Biochemist: A tyrosine near the target's C-terminus lies against several side chains of our starting nanobody. The target is a Malacalcyonacea protein labelled only "Partial", and this sequence may be one domain of it: MENGKIRDNQITASTQHNYGHRAPNGRLNFRAGSGRTGAWSSLRNDRNQWLQVDFQRSTIITGISTQGRTDCCNQFIQSYTISFSDDGKNFRSYKPGGMLKVFRGNSDRSSIVNRVVTPSIKARFIRIHPRVFHHHISMRAEFYGCSY

The nanobody starts as: QVQLVESGGGSVQAGGSLRLSCVASGDIDSNYAFGWFRQAPGKEREGVAALIALFGPTYYADSVKGRFTVSLDNAKNTVYLQMNSLKPEDTALYYCAAQRRGYIVSFSPSDYDYWGQGTQVTVSA

Predicted structure:
Amino acid sequence: MENGKIRDNQITASTQHNYGHRAPNGRLNFRAGSGRTGAWSSLRNDRNQWLQVDFQRSTIITGISTQGRTDCCNQFIQSYTISFSDDGKNFRSYKPGGMLKVFRGNSDRSSIVNRVVTPSIKARFIRIHPRVFHHHISMRAEFYGCSY
Amino acid sequence: QVQLVESGGGSVQAGGSLRLSCVASGDIDSNYAFGWFRQAPGKEREGVAALIALFGPTYYADSVKGRFTVSLDNAKNTVYLQMNSLKPEDTALYYCAAQRRGYIVSFSPSDYDYWGQGTQVTVSA
Repeated sequence: MENGKIRDNQITASTQHNYGHRAPNGRLNFRAGSGRTGAWSSLRNDRNQWLQVDFQRSTIITGISTQGRTDCCNQFIQSYTISFSDDGKNFRSYKPGGMLKVFRGNSDRSSIVNRVVTPSIKARFIRIHPRVFHHHISMRAEFYGCSY
Repeated sequence: QVQLVESGGGSVQAGGSLRLSCVASGDIDSNYAFGWFRQAPGKEREGVAALIALFGPTYYADSVKGRFTVSLDNAKNTVYLQMNSLKPEDTALYYCAAQRRGYIVSFSPSDYDYWGQGTQVTVSA
């Protein structure tokens, strides 16, 4: 995401607070400016929100980084779950060992928190589903893996 | 900016082992990904293994999975390829490559910004 190889049209969300909070702001280390805030922010603060990446091809995911919102407001997600899909329509929850994995997220708006995804996920589409948040659902993210 | 120098190639019998080294110098930080590629005579360059420097995820082509291991020594800025159970089909010129801000790596040569000169590996039957 940060290096621009995943383009803005590959990054979508369930909702956005407004156009200035749109999903492509959700790149790791994204900086506010030109009418854009320092993260993706959802419209509503409920469990139905997600940030999605379409890798455009089957990709193995082994790691995730998360950040809060950089420009103001002390907003960040404190925990999240993952879902994934091959067709962009039918999503499966990440349940290693049969149990939904709840990843621990951020505790401030600026620090990068890295999490290992073991076992790995093989999919074209991935969604981050915020669970617990501070003030508002706002985030930046990065994915680590390999595409063949 | 970034220079890559491979070493450790040579000749070995089938079933043997070799360890390739790639010393990286210049503007290196924790945001690089590294790949090992190989090219046999008359064939296209193919990806063998890749490593993401941040927390160290590794990836392998199916043809070498379970036999080859890629690793990074951050203190020496050196990427290794440990090659075990070598087969004659592994005979090739082996290249080290690097990608700046490599978070999702691939086995496509066009995705890598920097390349070494190559080191020859020859596996006898």

How are its variants judged?

Structural biologist: All structures and outcomes come from computation and interface scoring, with nothing measured experimentally. Each variant is compared with the baseline, the best design so far. Numbering is sequential along each chain and follows no antibody scheme.

Biochemist: In the binder's CDR2, F55 rests against target G63, N114 and that tyrosine, Y144. What does F55H do?

Structural biologist: It ranks lower. Histidine keeps N114 and Y144 but loses G63. Although contacts appear elsewhere, the smaller, more polar ring probably covers this patch less well.

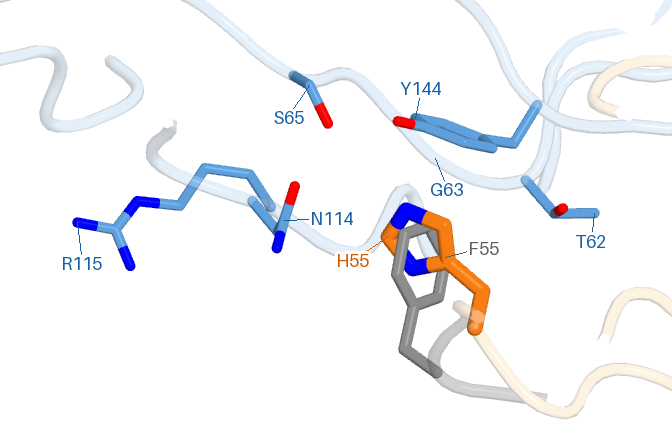
F55H is shown near target G63, N114 and Y144, with the old side chain gray, the new one orange and target residues blue. The close-ups each come from a single predicted structure, whose polar contacts are dashed; some don't hold up in repeat predictions, and the text doesn't count them.

Biochemist: Binder Q99, in CDR3, only grazes target K5. How does Q99I fare?

Structural biologist: It is superior by the score and becomes the baseline. Isoleucine settles against K5, plausibly along the lysine's hydrocarbon stem. Binder R101 and Y103 also gain packing against target E2, as does binder S106 against target S147.

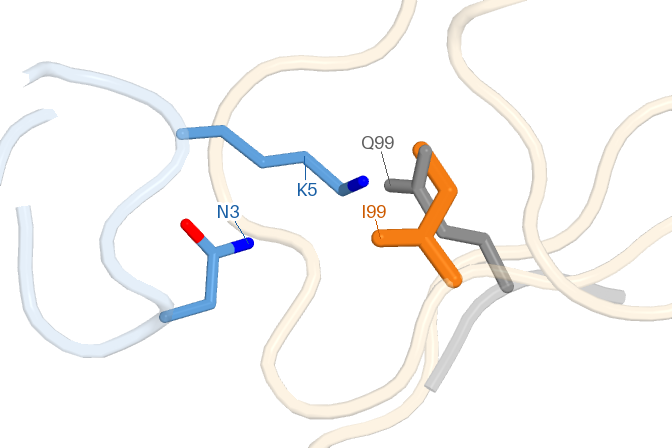
Q99I is shown with target N3 and K5.

Biochemist: What about G102A, where the CDR3 glycine just brushes target N3?

Structural biologist: That ranks far lower. Alanine hardly reaches N3 either, and binder S106 loses target S147. So small a contact change explains little; the loop may need a backbone shape that glycine adopts most easily.

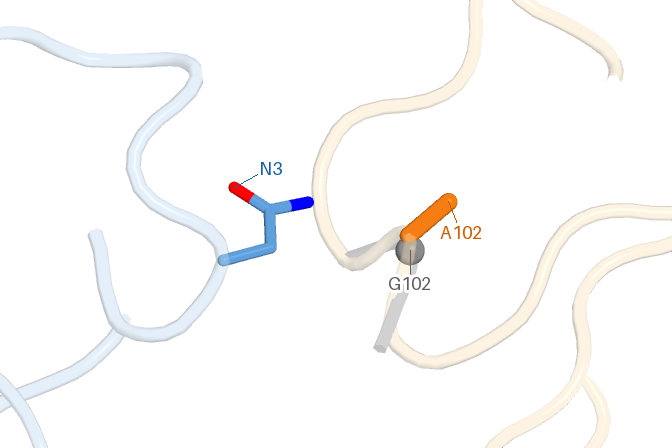
G102A is shown beside target N3.

Biochemist: Next along CDR3, Y103 hydrogen-bonds to target E2, lies against E2, E142 and Y144, and pairs its backbone with G145. What happens with Y103S?

Structural biologist: The variant ranks higher, so serine is carried forward. It gives up E2 but keeps the other contacts, adding hydrogen bonds to target E142 and the F143 backbone. Binder R100 also gains a backbone hydrogen bond with target N3. A hydroxyl held close to the main chain seems well placed for this strand's polar groups.

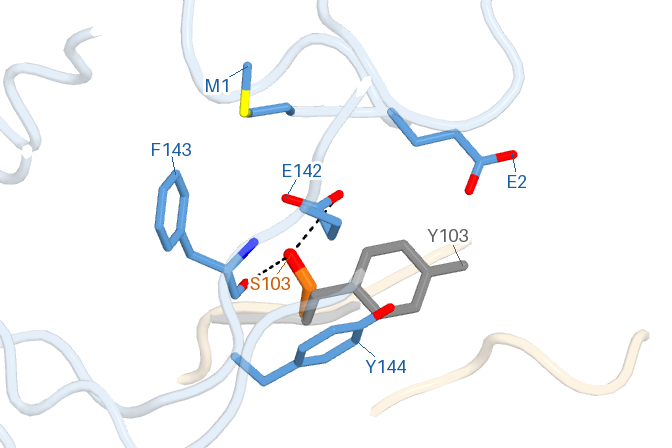
Y103S is shown with target E2, E142, F143 and Y144.

Biochemist: P57T in CDR2 and S108R in CDR3 come together. The proline has only marginal contact with target T62, and the serine with target R57. What is the result?

Structural biologist: By the score the pair is superior, and both join the baseline. Threonine still only skims T62. Arginine lies against target R57 and S147 and hydrogen-bonds to S147 and the Y148 backbone, though it brings like charges close. Binder R101 gains a salt bridge to target E2, while binder D111 loses one to target R57. The arginine's contacts are suggestive, but neither substitution is tested alone, so neither can take the credit.

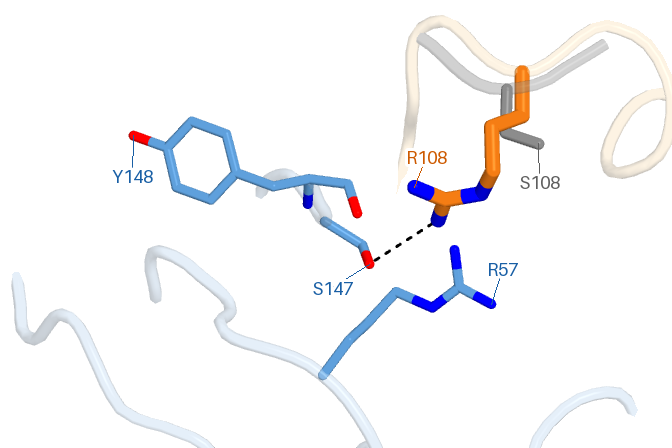
S108R is shown with target R57, S147 and Y148.

Biochemist: Binder I104 in CDR3 nestles among the target's F55, T59 and the stretch from Y144 to S147. Does I104L matter?

Structural biologist: It ranks about level, and isoleucine stays. Leucine retains target F55, Y144 and G145 and loses the rest, which suggests that covering this central hydrophobic spot is enough.

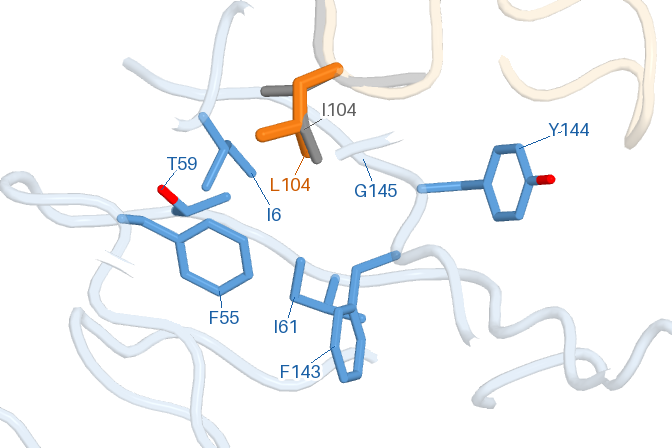
I104L is shown with target F55, T59, Y144 and G145.

Biochemist: In CDR3, I99 leans on target K5, and F107 scarcely meets target S147. How do I99V and F107Y do together?

Structural biologist: They are far inferior by the score. Tyrosine reaches target C146, but the shorter valine only brushes N3 and K5. Binder Y59 loses packing against target T62, and target S147 loses its contact with binder S106 and its hydrogen bond with R108. Either substitution, or both, could be responsible.

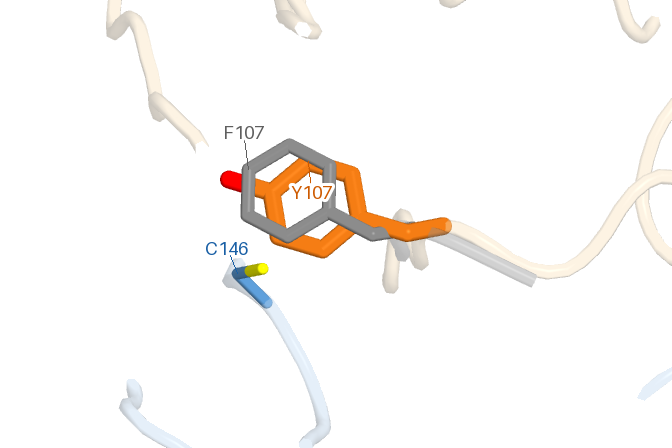
F107Y is shown beside target C146.

Biochemist: Binder S103 hydrogen-bonds to target E142 and the backbones of F143 and G145. What does S103N give?

Structural biologist: A lower rank. Asparagine keeps the E142 and G145 bonds but loses the one to F143, and binder R108 loses its bond to target Y148. Polarity alone seems insufficient; the longer amide probably cannot match the hydroxyl's placement.

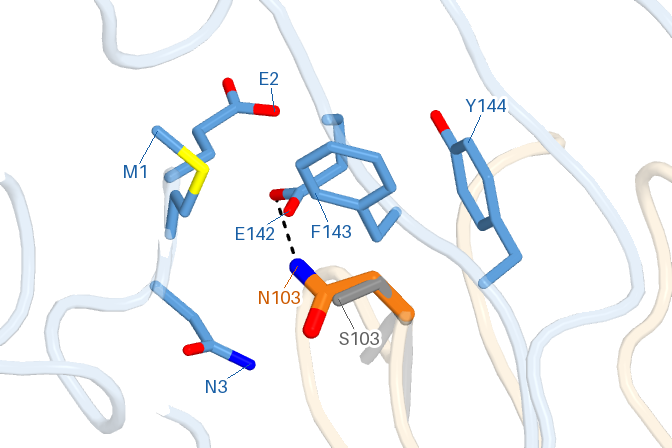
S103N is shown with target E142, F143 and Y144.

Biochemist: Binder F55 now spans target G63, N114, R115, V116 and Y144. What about F55E?

Structural biologist: It ranks much lower. Glutamate keeps only Y144, and losses elsewhere include binder Y59's packing against target T62. As with histidine, the patch appears to prefer a broad nonpolar ring, and partly burying a charge would add a further cost.

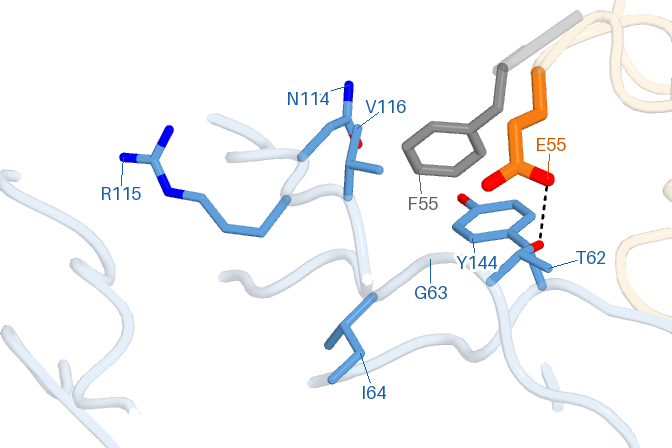
F55E is shown with target G63, N114, R115, V116 and Y144.

Biochemist: Back at binder G102, with its faint contact to target N3, how does G102L compare?

Structural biologist: It is inferior by the score. Leucine reaches target K5, and binder D111 gains a salt bridge there, but binder I99 loses K5 and R100 loses its backbone bond with target N3. The new contacts seem to come at the expense of the loop's existing fit.

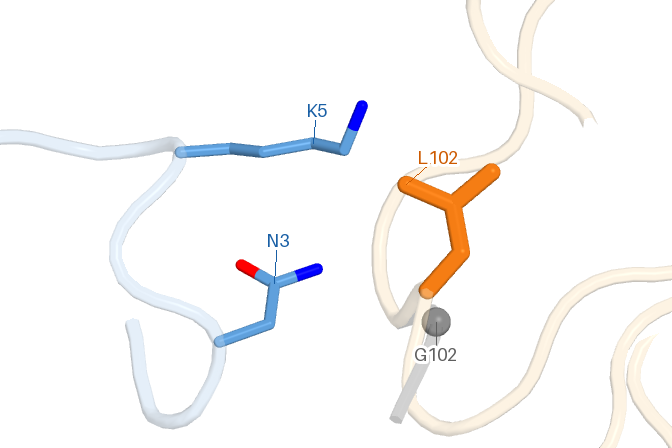
G102L is shown with target N3 and K5.

Biochemist: In CDR2, I52 sits against target Y144 and G145. What follows from I52N?

Structural biologist: The design ranks lower. Asparagine has only a glancing contact with Y144 and none with G145. An amide is probably a poor replacement for hydrocarbon beside the tyrosine ring.

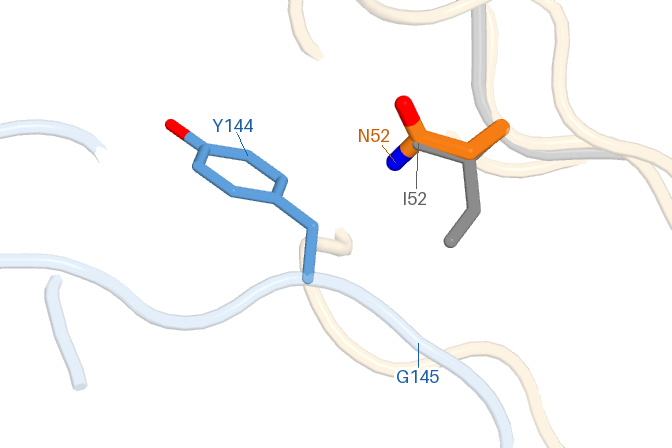
I52N is shown with target Y144 and G145.

Biochemist: Binder V105 in CDR3 pairs its backbone with target G145 and S147 and touches C146. And V105E?

Structural biologist: By the score it is greatly inferior. Glutamate keeps all those contacts, so they don't explain the drop. Nearby, binder S103 loses its bond to target E142, and binder R100 its bond with target N3. A charge beside the nonpolar cysteine may be poorly solvated and unsettle the loop.

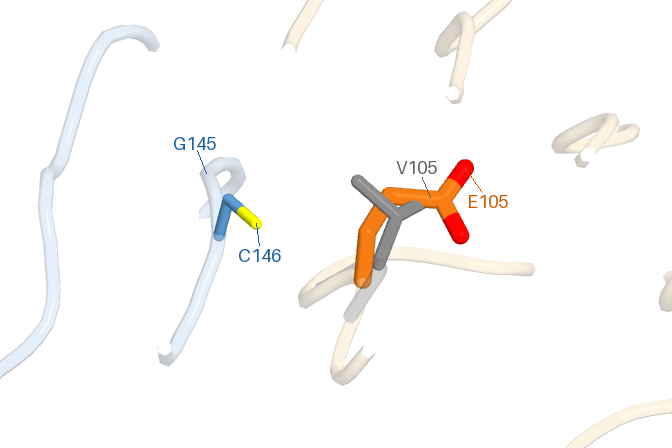
V105E is shown with target G145 and C146.

Biochemist: G102F puts a ring where the binder's glycine skims target N3. Where does that rank?

Structural biologist: Far lower. Phenylalanine hardly engages target N3 or K5, and binder R100, S106 and R108 all lose contacts. Alanine, leucine and phenylalanine show no steady trend with size, which points to a backbone preference for glycine.

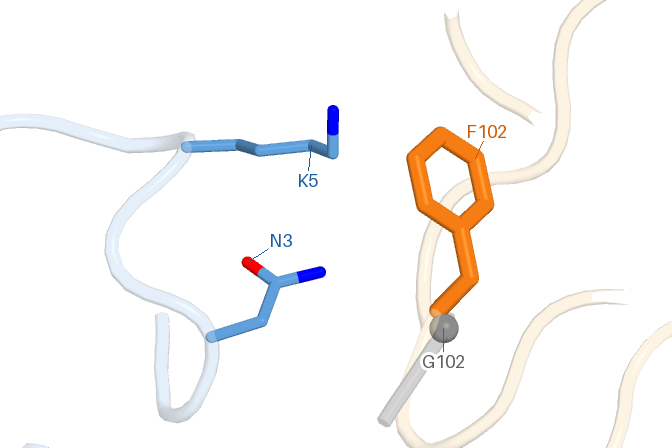
G102F is shown with target N3 and K5.

Biochemist: Binder L54 in CDR2 also touches target Y144. What does L54I change?

Structural biologist: The rank is essentially unchanged, and leucine stays. Isoleucine meets Y144 too, so either branching pattern apparently supplies the hydrophobic contact.

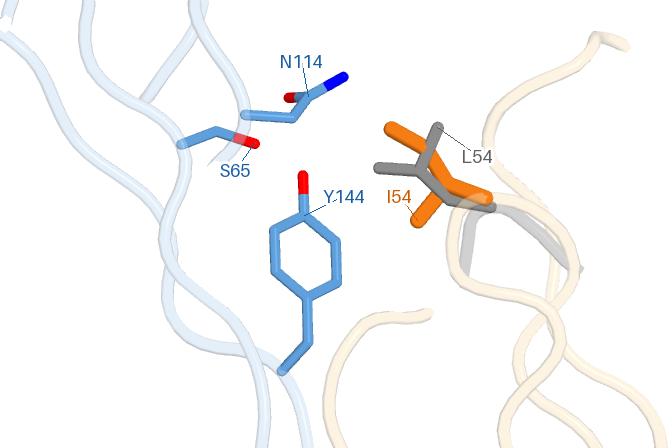
L54I is shown with target S65, N114 and Y144.

Biochemist: Binder R101 in CDR3 lies against target E2, forms a salt bridge with it, and has a backbone hydrogen bond with N3. How about R101T?

Structural biologist: That variant is inferior by the score. Threonine preserves the packing and backbone bond but cannot form the salt bridge. The missing charge is a likely cause, though binder R100, S106 and R108 also lose contacts.

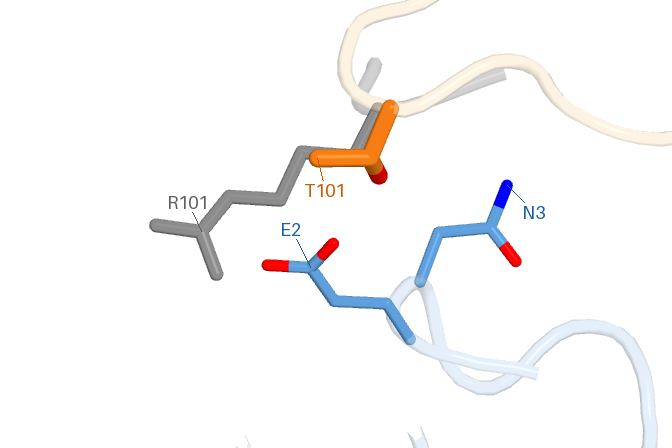
R101T is shown with target E2 and N3.

Biochemist: Binder S103 has its bonds to target E142, F143 and G145. What does S103Y, restoring the starting residue, do in this baseline?

Structural biologist: It ranks far lower. Tyrosine regains target E2 but forfeits the hydrogen bonds to E142 and F143, and binder R100, S106 and R108 lose contacts. Together with asparagine, this suggests that the position favors a short side chain able to bond to the F143 backbone.

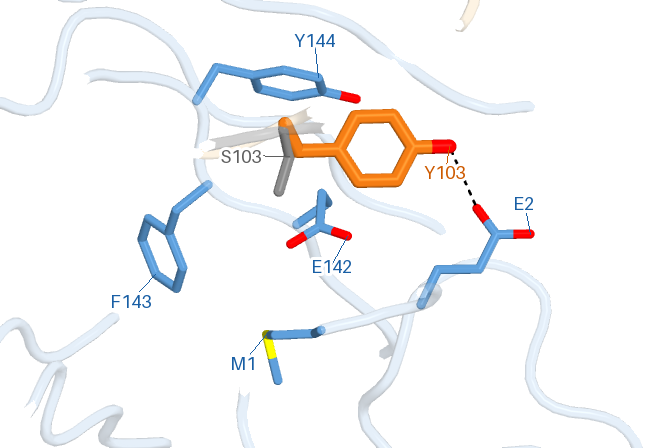
S103Y is shown with target E2, E142, F143 and Y144.

Biochemist: Which design is best overall?

Structural biologist: The one carrying P57T, Q99I, Y103S and S108R. It ranks far higher than the start, and its interface is predicted with confidence: QVQLVESGGGSVQAGGSLRLSCVASGDIDSNYAFGWFRQAPGKEREGVAALIALFGTTYYADSVKGRFTVSLDNAKNTVYLQMNSLKPEDTALYYCAAIRRGSIVSFRPSDYDYWGQGTQVTVSA

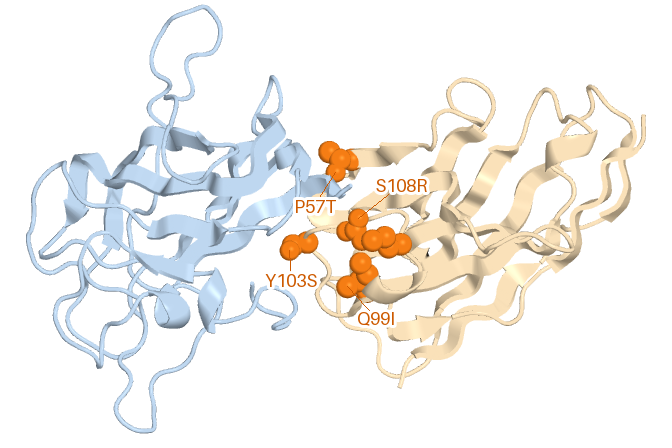
The whole final complex is shown with the target pale blue, the binder pale orange and side chains that differ from the start as orange spheres.

Biochemist: So what does this target want from a binder?

Structural biologist: The predictions favor a CDR3 whose backbone pairs with target G145 and S147. On the binder, that goes with glycine at 102, serine at 103, isoleucine or leucine at 104 and nonpolar valine at 105. Around target Y144 they favor a hydrophobic CDR2, with I52, leucine or isoleucine at 54, and F55. Binder Y59 contacts target T62 nearby, though no variant tests it.

At the target's N-terminus, they favor binder I99 against K5 and positively charged binder R101 opposite E2. Binder T57 and R108 are supported only as a pair. They disfavor polar replacements at binder 52 and 55, glutamate at 55 or 105 especially, larger residues at 103, and giving up the glycine at 102.